The target was a bacterial toluene tolerance protein, possibly a single domain of it. Its site was mostly helical, with a short stretch of strand and an adjoining loop.

Target sequence: MISNYHRRMIMKRTLICLTAFGLLLSSGVQAMPGYGHSPAYRGGAATMQQEVGPGMILREGVTKLLKFMRQSDQQNPQKIAAFLETEIAPYFDFDYMADWAAGPMKRYMTEQQKAELGQQVKELLLGTLAKRLGDYNNQDVRFYRPRSSGRNEVKVRVGILQAGGYPANIDFRFYRSESGWKVFDVAANGNSALAYYRQHFSSKMRSQSPNRGYRR

The binder was a 124-residue nanobody, numbered here sequentially along the chain and not by an antibody scheme.

Starting sequence: DVQLVESGGGLVQPGGSLRLSCAYSGSTYSLFYMDWYRQAPGKERELVAGIYLYSVSGADSTNYADSVKGRFTISRDSAKNTVYLQMNSLKPEDTAVYYCNAYDPDFLSPKDYWGQGTQVTVSS

In silico complex, binder last:
């Protein structure tokens, strides 16, 4: 019997940026002057003025999140988890994310297995957010103009302002579902949650497979 | 950093039982995956059992290697910051050093933490 344990990806080159991301969500960074952006962003495309779309949805979600972190005991993991489940999770389409994370394997999955994968993706993403929000300390947030990033896909960037450095940028990818625009990915410093989950679940499924005539 | 300490290993006869413990401490909020691995002499380290320690749904999720299903049970006591591996119906093939692993699947900074290991020996 051959047991295949996949090595986890080591993302050493993002260590510094990951520290800044966590600190910006949870540290005592005050608003910084001069992070207002160029007039080009204020000259907004007509599409922004004509649609209630991902930009406004993201602003609503982030505002809700920041309000919660100011009003509550930020160190209570159960309160954070309950808030994320009820107020933040609906902005995401975890079933869509699970489809993408499953990749080629989705053709061999039952609807129940897909729903279970969706639940696991939700637990990982919201759990990661809960962990990092435990250290939130009222940092200012900048919203950037939404940008088309593919068919039925829009990316919205948020900058988290930090003392003495560059903003930490977080990208939210939206797709248009039948119930409206939904978030299906979050990325920071080039690291996509969805790409990571695809790798993560692919590795776990292979480690649980029976031995097959494997070469190498 | 998270620190993990295993205990409960020892010598046991075939068919016997042991309960391993993994106490965790350190500067972490909550860990999603707590796993037991084992490594027999001359073999690669293999996953034995895993449990999610933090869940938005409020229910633990567990998994097991095929070789231990029905004999081993992973569980946790969050009040004591401890994960257990109950090992029943032990076989000589279960002889190995057992390691506790905590894995944080934070896509921005994935981290592994390992204990020092505890020896389990199953022999007559």
């Amino acid at each position: 019997m051959i047991s295949n344990y996949h090595r986890r990806m080591i993302m050493k080159r993002t260590l510094i940026c990951l520290t800044a991301f966590g600190l910006l969500l949870s540290s005592g960074v005050q608003a910084m002057p001069g992070y207002g952006h160029s007039p080009a962003y204020r000259g907004g495309a007509a599409t922004m003025q004509q649609e209630v779309g991902p930009g406004m949805i993201l602003r609503e979600g982030v505002t809700k999140l920041l309000k919660f972190m100011r009003q509550s005991d930020q160190q209570n993991p159960q309160k954070i988890a309950a808030f994320l489940e009820t107020e933040i999770a609906p902005y995401f389409d975890f079933d869509y994310m699970a489809d993408w994370a499953a990749g080629p394997m989705k053709r061999y999955m039952t609807e129940q297995q897909k729903a279970e994968l969706g639940q696991q993706v939700k637990e990982l993403l919201l759990g990661t957010l809960a962990k990092r929000l435990g250290d939130y300390n009222n940092q200012d947030v900048r919203f950037y103009r939404p940008r088309s990033s593919g068919r039925n896909e829009v990316k919205v960037r948020v900058g988290i302002l930090q003392a003495g450095g560059y903003p930490a940028n977080i990208d939210f990818r939206f797709y248009r579902s039948e119930s409206g625009w939904k978030v299906f990915d979050v990325a920071a410093n080039g690291n996509s949650a969805l790409a990571y989950y695809r790798q993560h679940f692919s590795s776990k499924m292979r480690s649980q497979s029976p031995n097959r005539g494997y070469r190498r | 950093d998270v620190q993990l300490v295993e205990s409960g290993g020892g010598l046991v006869q075939p068919g016997g039982s042991l309960r391993l413990s993994c106490a965790y401490s350190g500067s972490t909020y909550s860990l999603f995956y707590m796993d037991w691995y084992r490594q027999a002499p001359g073999k690669e380290r293999e996953l034995v059992a895993g449990i999610y320690l933090y869940s938005v749904s409020g229910a633990d999720s567990t998994n097991y290697a095929d070789s231990v299903k029905g004999r081993f049970t992973i569980s946790r006591d969050s009040a004591k910051n401890t994960v257990y591996l109950q090992m029943n119906s032990l076989k000589p093939e279960d002889t190995a050093v057992y390691y506790c692993n905590a894995y944080d699947p934070d896509f921005l900074s994935p981290k592994d933490y390992w204990g020092q290991g505890t020896q389990v020996t199953v022999s007559s």

Every structure and binding outcome below came from computation, and nothing was measured. Each candidate was built on, and compared with, the best design so far, called the reference. The first reference was the starting nanobody, which could not be placed reliably on the target.

## Candidate 1: Tyr52Phe

Consider Tyr52Phe, in the binder's CDR2 loop, where the tyrosine had no assignable contacts. It greatly helped predicted binding, and this candidate became the reference. The phenylalanine lay against target Glu123 and Leu124. Since only a hydroxyl had been removed, a plausible reading is that a wholly nonpolar ring was easier to bury beside the leucine.

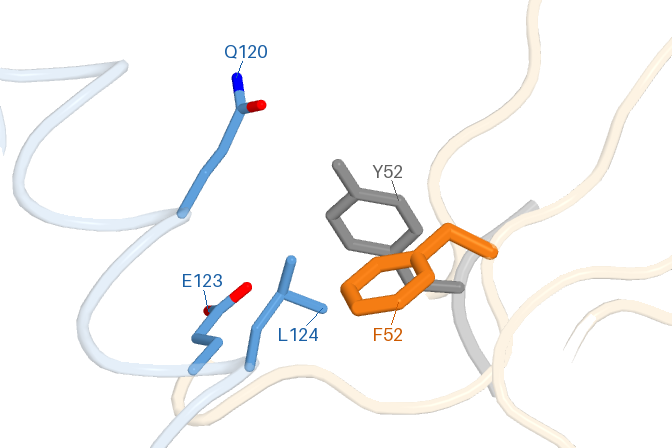
Tyr52Phe, with the old side chain in gray, the new one in orange, and target Gln120, Glu123 and Leu124 in blue. Throughout, dashed lines are the polar contacts of just the one model drawn; only those that persist from model to model count as bonds in the text.

## Candidate 2: Pro105Leu

Pro105Leu replaced a CDR3 proline that rested on target Leu124 and Tyr196. In predicted binding, the variant was severely impaired, and no dependable pose remained. Proline restricts the backbone, so it may have held the loop in a shape that leucine, though also hydrophobic, could not maintain.

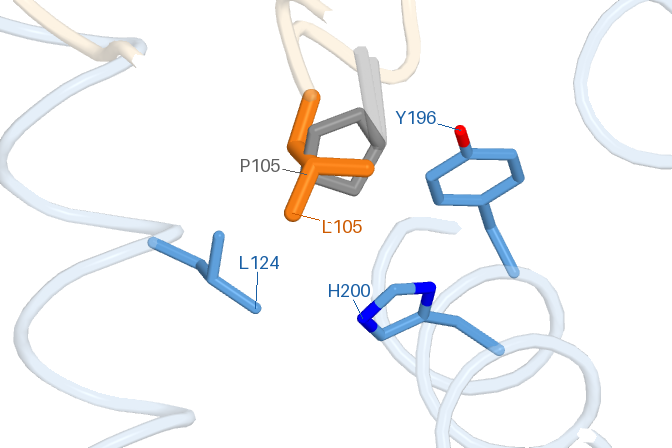
Pro105Leu beside target Leu124, Tyr196 and His200.

## Candidate 3: Val56Ser/Pro105Leu

Val56Ser/Pro105Leu changed the same proline along with a CDR2 valine, which met target Glu123 through packing and a backbone hydrogen bond. The substitutions sharply reduced predicted affinity, and the binder's placement became uncertain. Pro105Leu had done as much alone, so this said little about the serine.

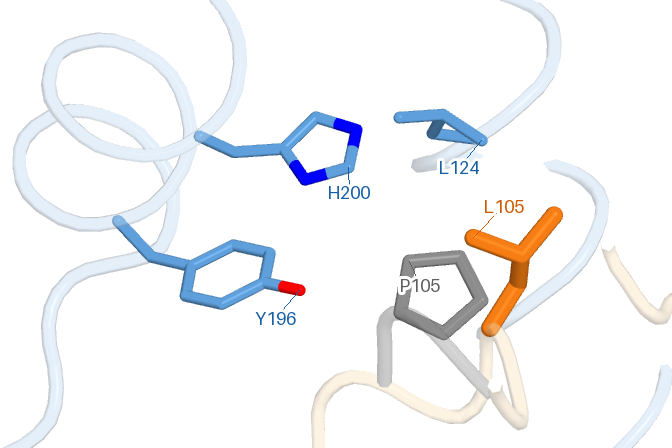
Pro105Leu, overlaid on the reference pose, with target Leu124, Tyr196 and His200.

## Candidate 4: Pro105Leu/Ser109Asn

Pro105Leu/Ser109Asn paired the proline substitution with one at a CDR3 serine that only grazed target Arg132. When both were introduced, what we saw was much looser predicted binding. There was again no reliable pose, so the asparagine evidently did not make up for the missing proline.

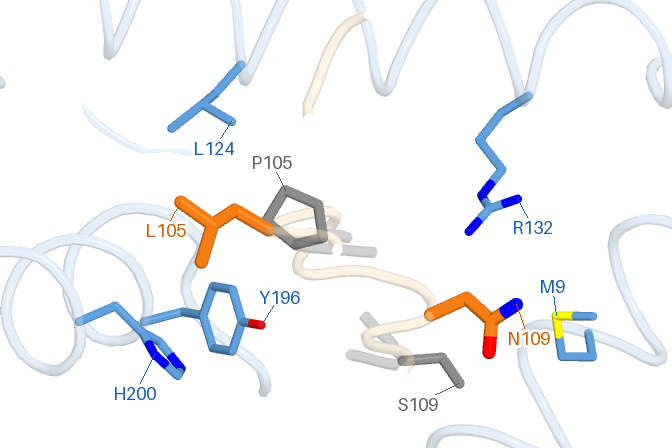
Pro105Leu/Ser109Asn near target Leu124, Arg132, Tyr196 and His200.

## Candidate 5: Phe52Asp/Pro110Asp

Phe52Asp/Pro110Asp replaced the ring lying on target Glu123 and Leu124, and a CDR3 proline touching target Tyr196. For predicted binding, the pair was harmful. In a shifted pose, binder Asp110 packed against and hydrogen-bonded to target Tyr196, but binder Asp52 found no steady partner. A carboxylate would plausibly fit poorly beside a glutamate and a leucine, although neither substitution was tested alone.

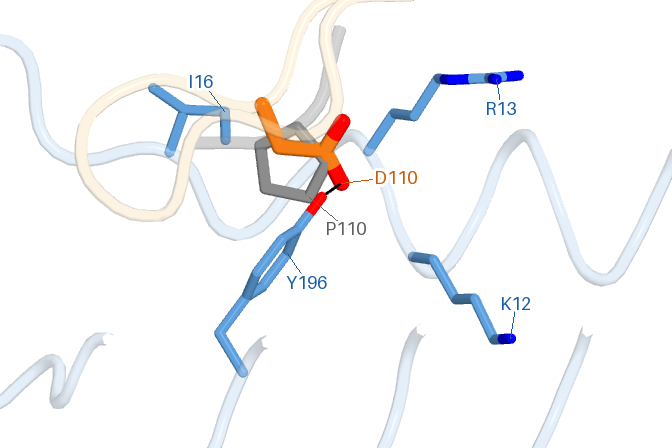
Pro110Asp, with the old binder overlaid on the new pose, near target Lys12, Arg13, Ile16 and Tyr196.

## Candidate 6: Tyr103Trp

Tyr103Trp enlarged a CDR3 residue that hydrogen-bonded to target Tyr196 and leaned on His200. The modelling suggested that it enhanced recognition of the target, and it was carried forward. The tryptophan kept a bond to target Tyr196 while packing across Leu124, Tyr196, Tyr197 and His200. Its broader ring probably covered this largely aromatic patch more fully.

The pose also moved. Binder Asp35 gained a salt bridge to target Lys204, binder Asp104 gained a backbone hydrogen bond to target Tyr196, and binder Tyr33 switched its hydrogen bond from target His200 to Gln120. Some packing was lost, including that of binder Pro105 on target Tyr196.

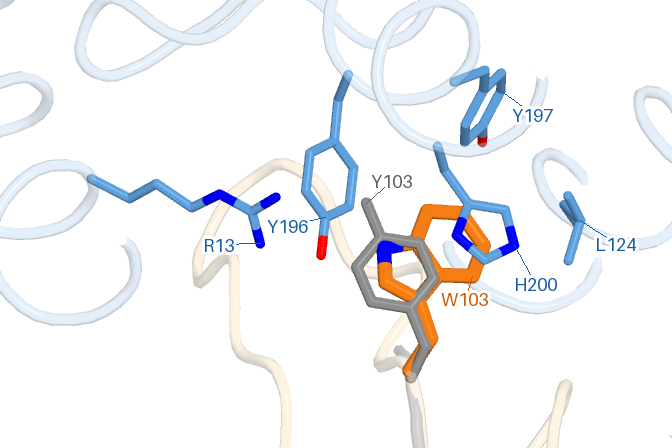
Tyr103Trp, with the old binder overlaid on the new pose, among target Leu124, Tyr196, Tyr197 and His200.

## Candidate 7: Phe107Trp/Ser109Pro

Take Phe107Trp/Ser109Pro, both in CDR3. The phenylalanine nestled among target Thr128, Val186, Ala187, Asn191, Ser192, Ala193 and Tyr196, whereas the serine just brushed Arg132. The pair badly hurt predicted binding and left no trustworthy pose. Tryptophan may have been too large for so enclosed a space, or proline may have distorted the loop.

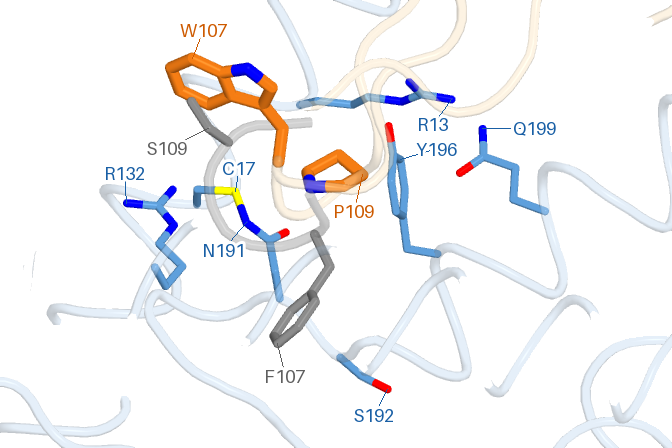
Phe107Trp/Ser109Pro, overlaid on the reference pose, near target Arg132, Asn191, Ser192 and Tyr196.

## Candidate 8: Tyr33Asp/Trp103Asn

Tyr33Asp/Trp103Asn exchanged two rings for small polar groups. The CDR1 tyrosine bonded to target Gln120 and touched Leu124, His200 and Phe201, while the tryptophan covered target Leu124, Tyr196, Tyr197 and His200. Binding-wise, the variant was predicted to be greatly impaired.

As the pose shifted, binder Asp33 formed a hydrogen bond to target His200 and a salt bridge to Lys204, while binder Asn103 touched only target His200. The new polar contacts apparently could not repay the lost aromatic packing.

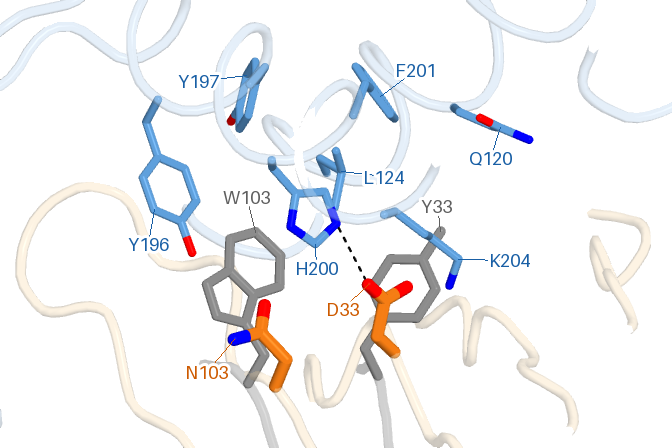
Tyr33Asp/Trp103Asn with target Gln120, Leu124, Tyr196, His200 and Lys204.

## Candidate 9: Leu108Arg/Pro110Val

Leu108Arg/Pro110Val altered a CDR3 leucine lying against target Arg132 and Ala188, and the proline on target Tyr196. The substitutions strongly reduced predicted affinity, and the binder could not be placed with confidence. Repulsion between the new arginine and target Arg132 was one possible cause, and a more flexible loop was another.

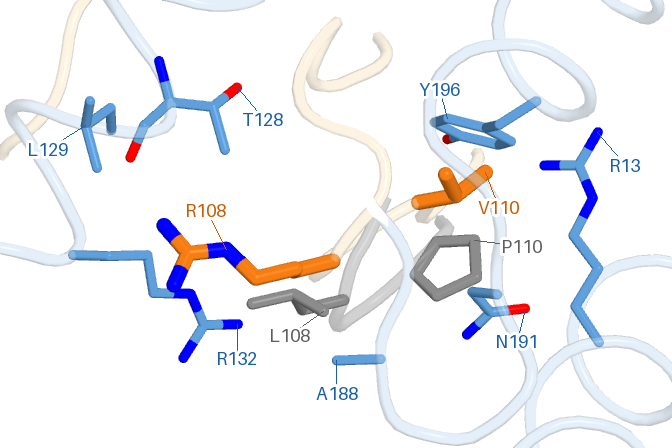
Leu108Arg/Pro110Val, overlaid on the reference pose, near target Arg132, Ala188 and Tyr196.

## Candidate 10: Tyr33Phe/Asp106Ser

Tyr33Phe/Asp106Ser changed the tyrosine bonded to target Gln120, and a CDR3 aspartate that touched target Thr128 and formed salt bridges with Lys131 and Arg132. With both in place, we saw far looser predicted binding and no settled pose. Losing the charge pairing was a likely contributor, but its effect could not be separated from that of the missing tyrosine hydroxyl.

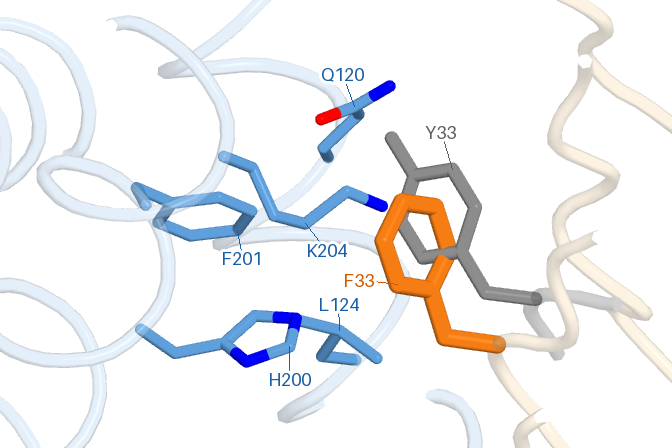
Tyr33Phe beside target Gln120, Leu124, His200 and Phe201.

## Candidate 11: Trp103Tyr/Ser109Asp

Trp103Tyr/Ser109Asp returned the residue spanning target Leu124, Tyr196, Tyr197 and His200 to tyrosine, and changed the serine skimming target Arg132. For modelled binding, this was detrimental. The tyrosine kept only the bond to target Tyr196 and packing on His200, and the aspartate hardly reached Arg132. The pose shifted and lost the three polar contacts that had arrived with tryptophan, which suggested that the reversal explained at least part of the decline.

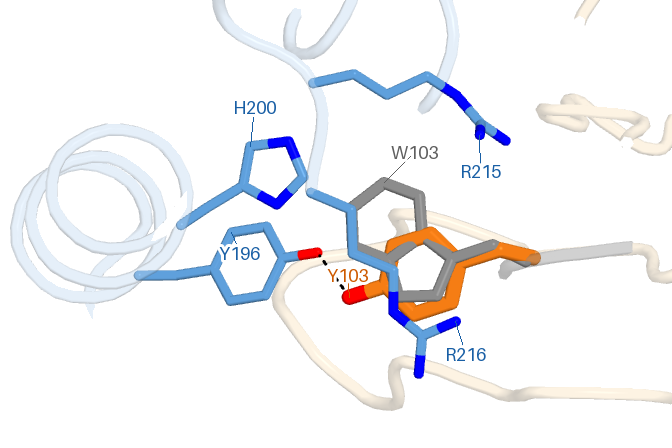
Trp103Tyr, with the old binder overlaid on the new pose, near target Tyr196 and His200.

## Candidate 12: Pro105Leu

Pro105Leu was now made in the tryptophan-bearing reference, where the proline touched only target Leu124. The modelling suggested that it greatly hindered recognition. The leucine still met target Leu124 and made a backbone hydrogen bond to Thr128, but the pose moved. Binder Trp103 lost target Leu124 and Tyr197, and binder Tyr33 lost its bond to target Gln120. The proline's value thus seemed to lie in positioning other residues.

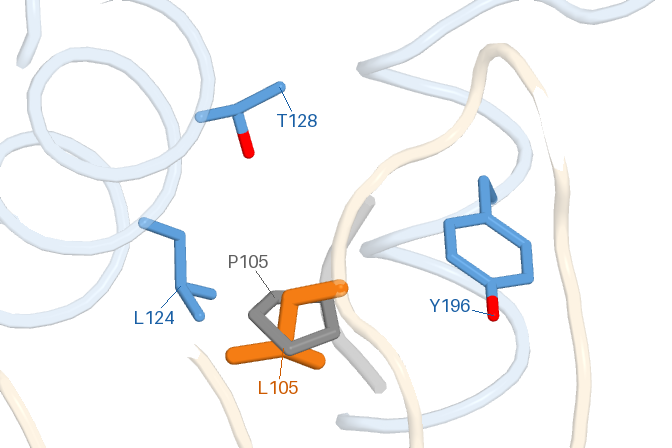
Pro105Leu beside target Leu124, Thr128 and Tyr196.

## Candidate 13: Tyr33Thr/Pro105Leu

Let's turn to Tyr33Thr/Pro105Leu. Both old residues touched target Leu124, and the tyrosine also reached Gln120, His200 and Phe201. The pair hurt predicted binding severely, leaving no credible pose. Threonine could hardly cover the same surface as a ring, but Pro105Leu alone could have accounted for the result.

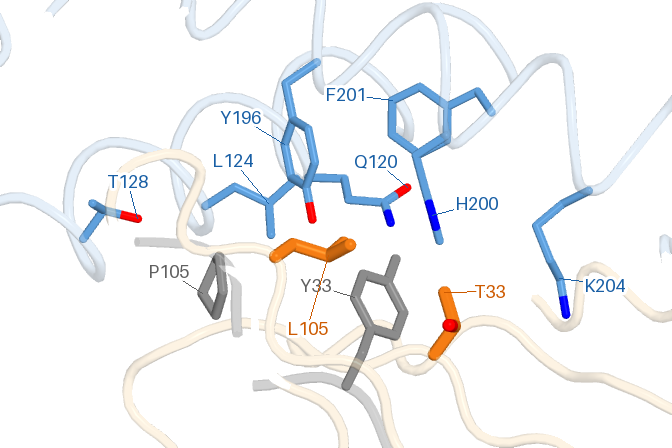
Tyr33Thr/Pro105Leu with target Gln120, Leu124, His200 and Phe201.

## Candidate 14: Phe32Ser/Val56Ser

Phe32Ser/Val56Ser replaced a CDR1 phenylalanine with no lasting target contact, and a valine that by now only skimmed target Ala81. In predicted binding, the variant was improved, and it became the reference.

Binder Ser56 hydrogen-bonded to target Glu123. In the adjusted pose, binder Ser55 gained a backbone hydrogen bond to the same glutamate, and binder Tyr54 settled against target Gln119 and Gln120. A hydroxyl suits a carboxylate partner, which may explain the gain. Binder Ser32 made no steady contact, though it could have contributed indirectly.

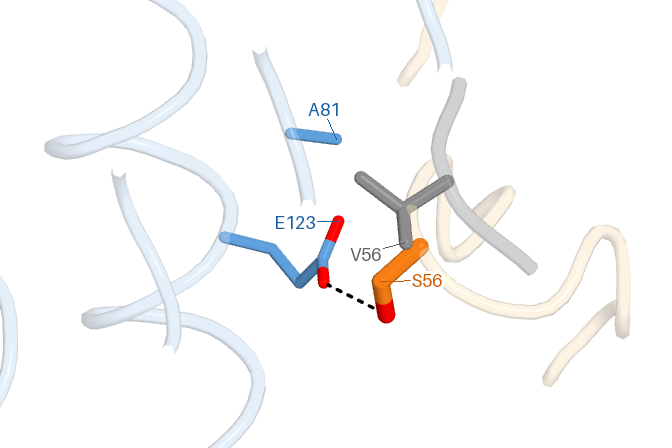
Val56Ser with target Ala81 and Glu123.

## Candidate 15: Tyr29Asp/Lys111Gln

Tyr29Asp/Lys111Gln changed a CDR1 tyrosine that lay along target Gly127, Thr128 and Lys131 and hydrogen-bonded to the threonine, plus a CDR3 lysine with a backbone hydrogen bond to target Tyr196. The substitutions markedly reduced predicted affinity, leaving the candidate far behind the reference.

The aspartate had no stable partner, the glutamine scarcely met target Tyr196, and the shifted pose took binder Phe52 off target Glu123 and Leu124. Either old residue, or both, may have helped to hold the binder's orientation.

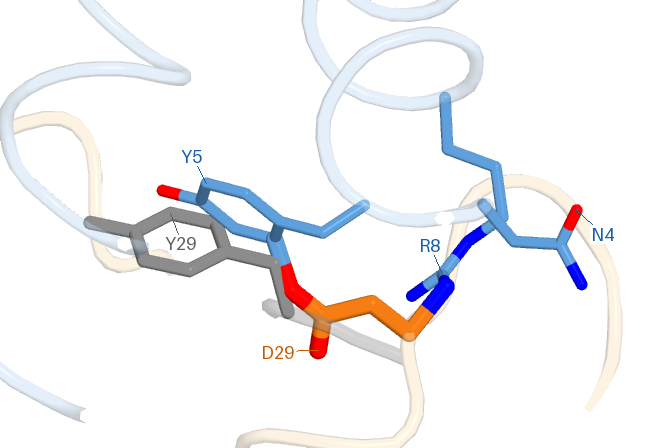
Tyr29Asp, with the old binder overlaid on the new pose, near target Asn4, Tyr5 and Arg8.

## Candidate 16: Tyr54Ser/Ser55Ile

Tyr54Ser/Ser55Ile altered neighbours in CDR2. The tyrosine rested on target Gln119, Gln120 and Glu123, and the serine made a backbone hydrogen bond to that glutamate. Introducing both gave tighter predicted binding, and they were kept.

Binder Ser54 hydrogen-bonded to target Glu123, while binder Ile55 retained the backbone bond and added packing on the same residue. Binder Tyr33 also gained packing on target Gln120, although binder Ser56 and Ser61 lost their bonds to target Glu123 and Glu116, respectively. A closer fit around target Glu123 may have outweighed those losses, but the credit belonged to the pair.

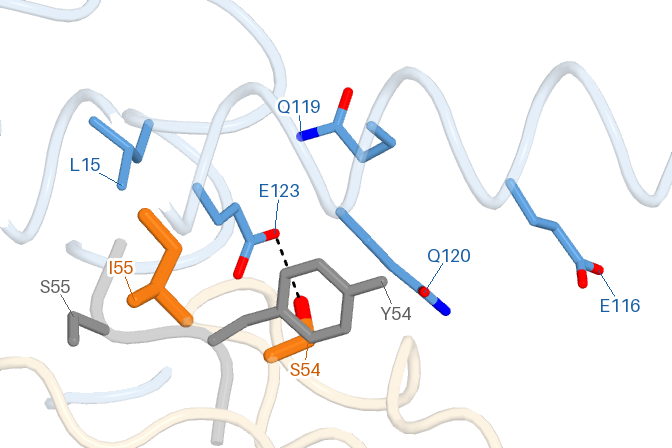
Tyr54Ser/Ser55Ile near target Glu116, Gln119, Gln120 and Glu123.

## What the predictions favor

Candidate 16 was the best design overall, with predicted binding far better than at the start. It carried Phe32Ser/Tyr52Phe/Tyr54Ser/Ser55Ile/Val56Ser/Tyr103Trp, and its interface was modelled with confidence.

Final sequence: DVQLVESGGGLVQPGGSLRLSCAYSGSTYSLSYMDWYRQAPGKERELVAGIFLSISSGADSTNYADSVKGRFTISRDSAKNTVYLQMNSLKPEDTAVYYCNAWDPDFLSPKDYWGQGTQVTVSS

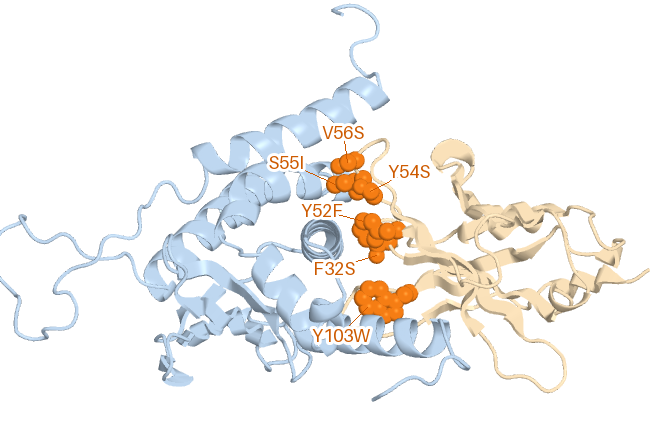
The final complex, with the target in pale blue, the binder in pale orange, and side chains that differ from the start as orange spheres.

The predictions favor aromatic rings around target Leu124 and the nearby Tyr196, Tyr197, His200 and Phe201. On the binder, that means phenylalanine at 52 and tryptophan at 103, each supported by a single substitution, together with tyrosine at 33. In CDR3 they favor proline at 105 and, on evidence from paired substitutions, keeping Phe107, Leu108 and Pro110 for nonpolar packing.

Around this core they favor matched polar groups. Binder Asp104 paired with target Lys131, binder Asp106 with target Lys131 and Arg132, and binder Asp35 with target Lys204, while CDR2 offered hydrogen bonds and packing to target Glu123. Binder Tyr29, which ended up against target Pro77, and binder Lys111 also appear worth keeping. The binder's framework Leu47 met target Lys204, Ser207 and Gln208, but like its Asp35 and Asp104 it was never varied.

The clearest thing to avoid in the binder is leucine at 105. More tentatively, the predictions disfavor small polar residues in place of the contacting rings at 29, 33, 52 and 103, extra bulk at 107 combined with proline at 109, a positive charge at 108, and loss of the negative charge at 106.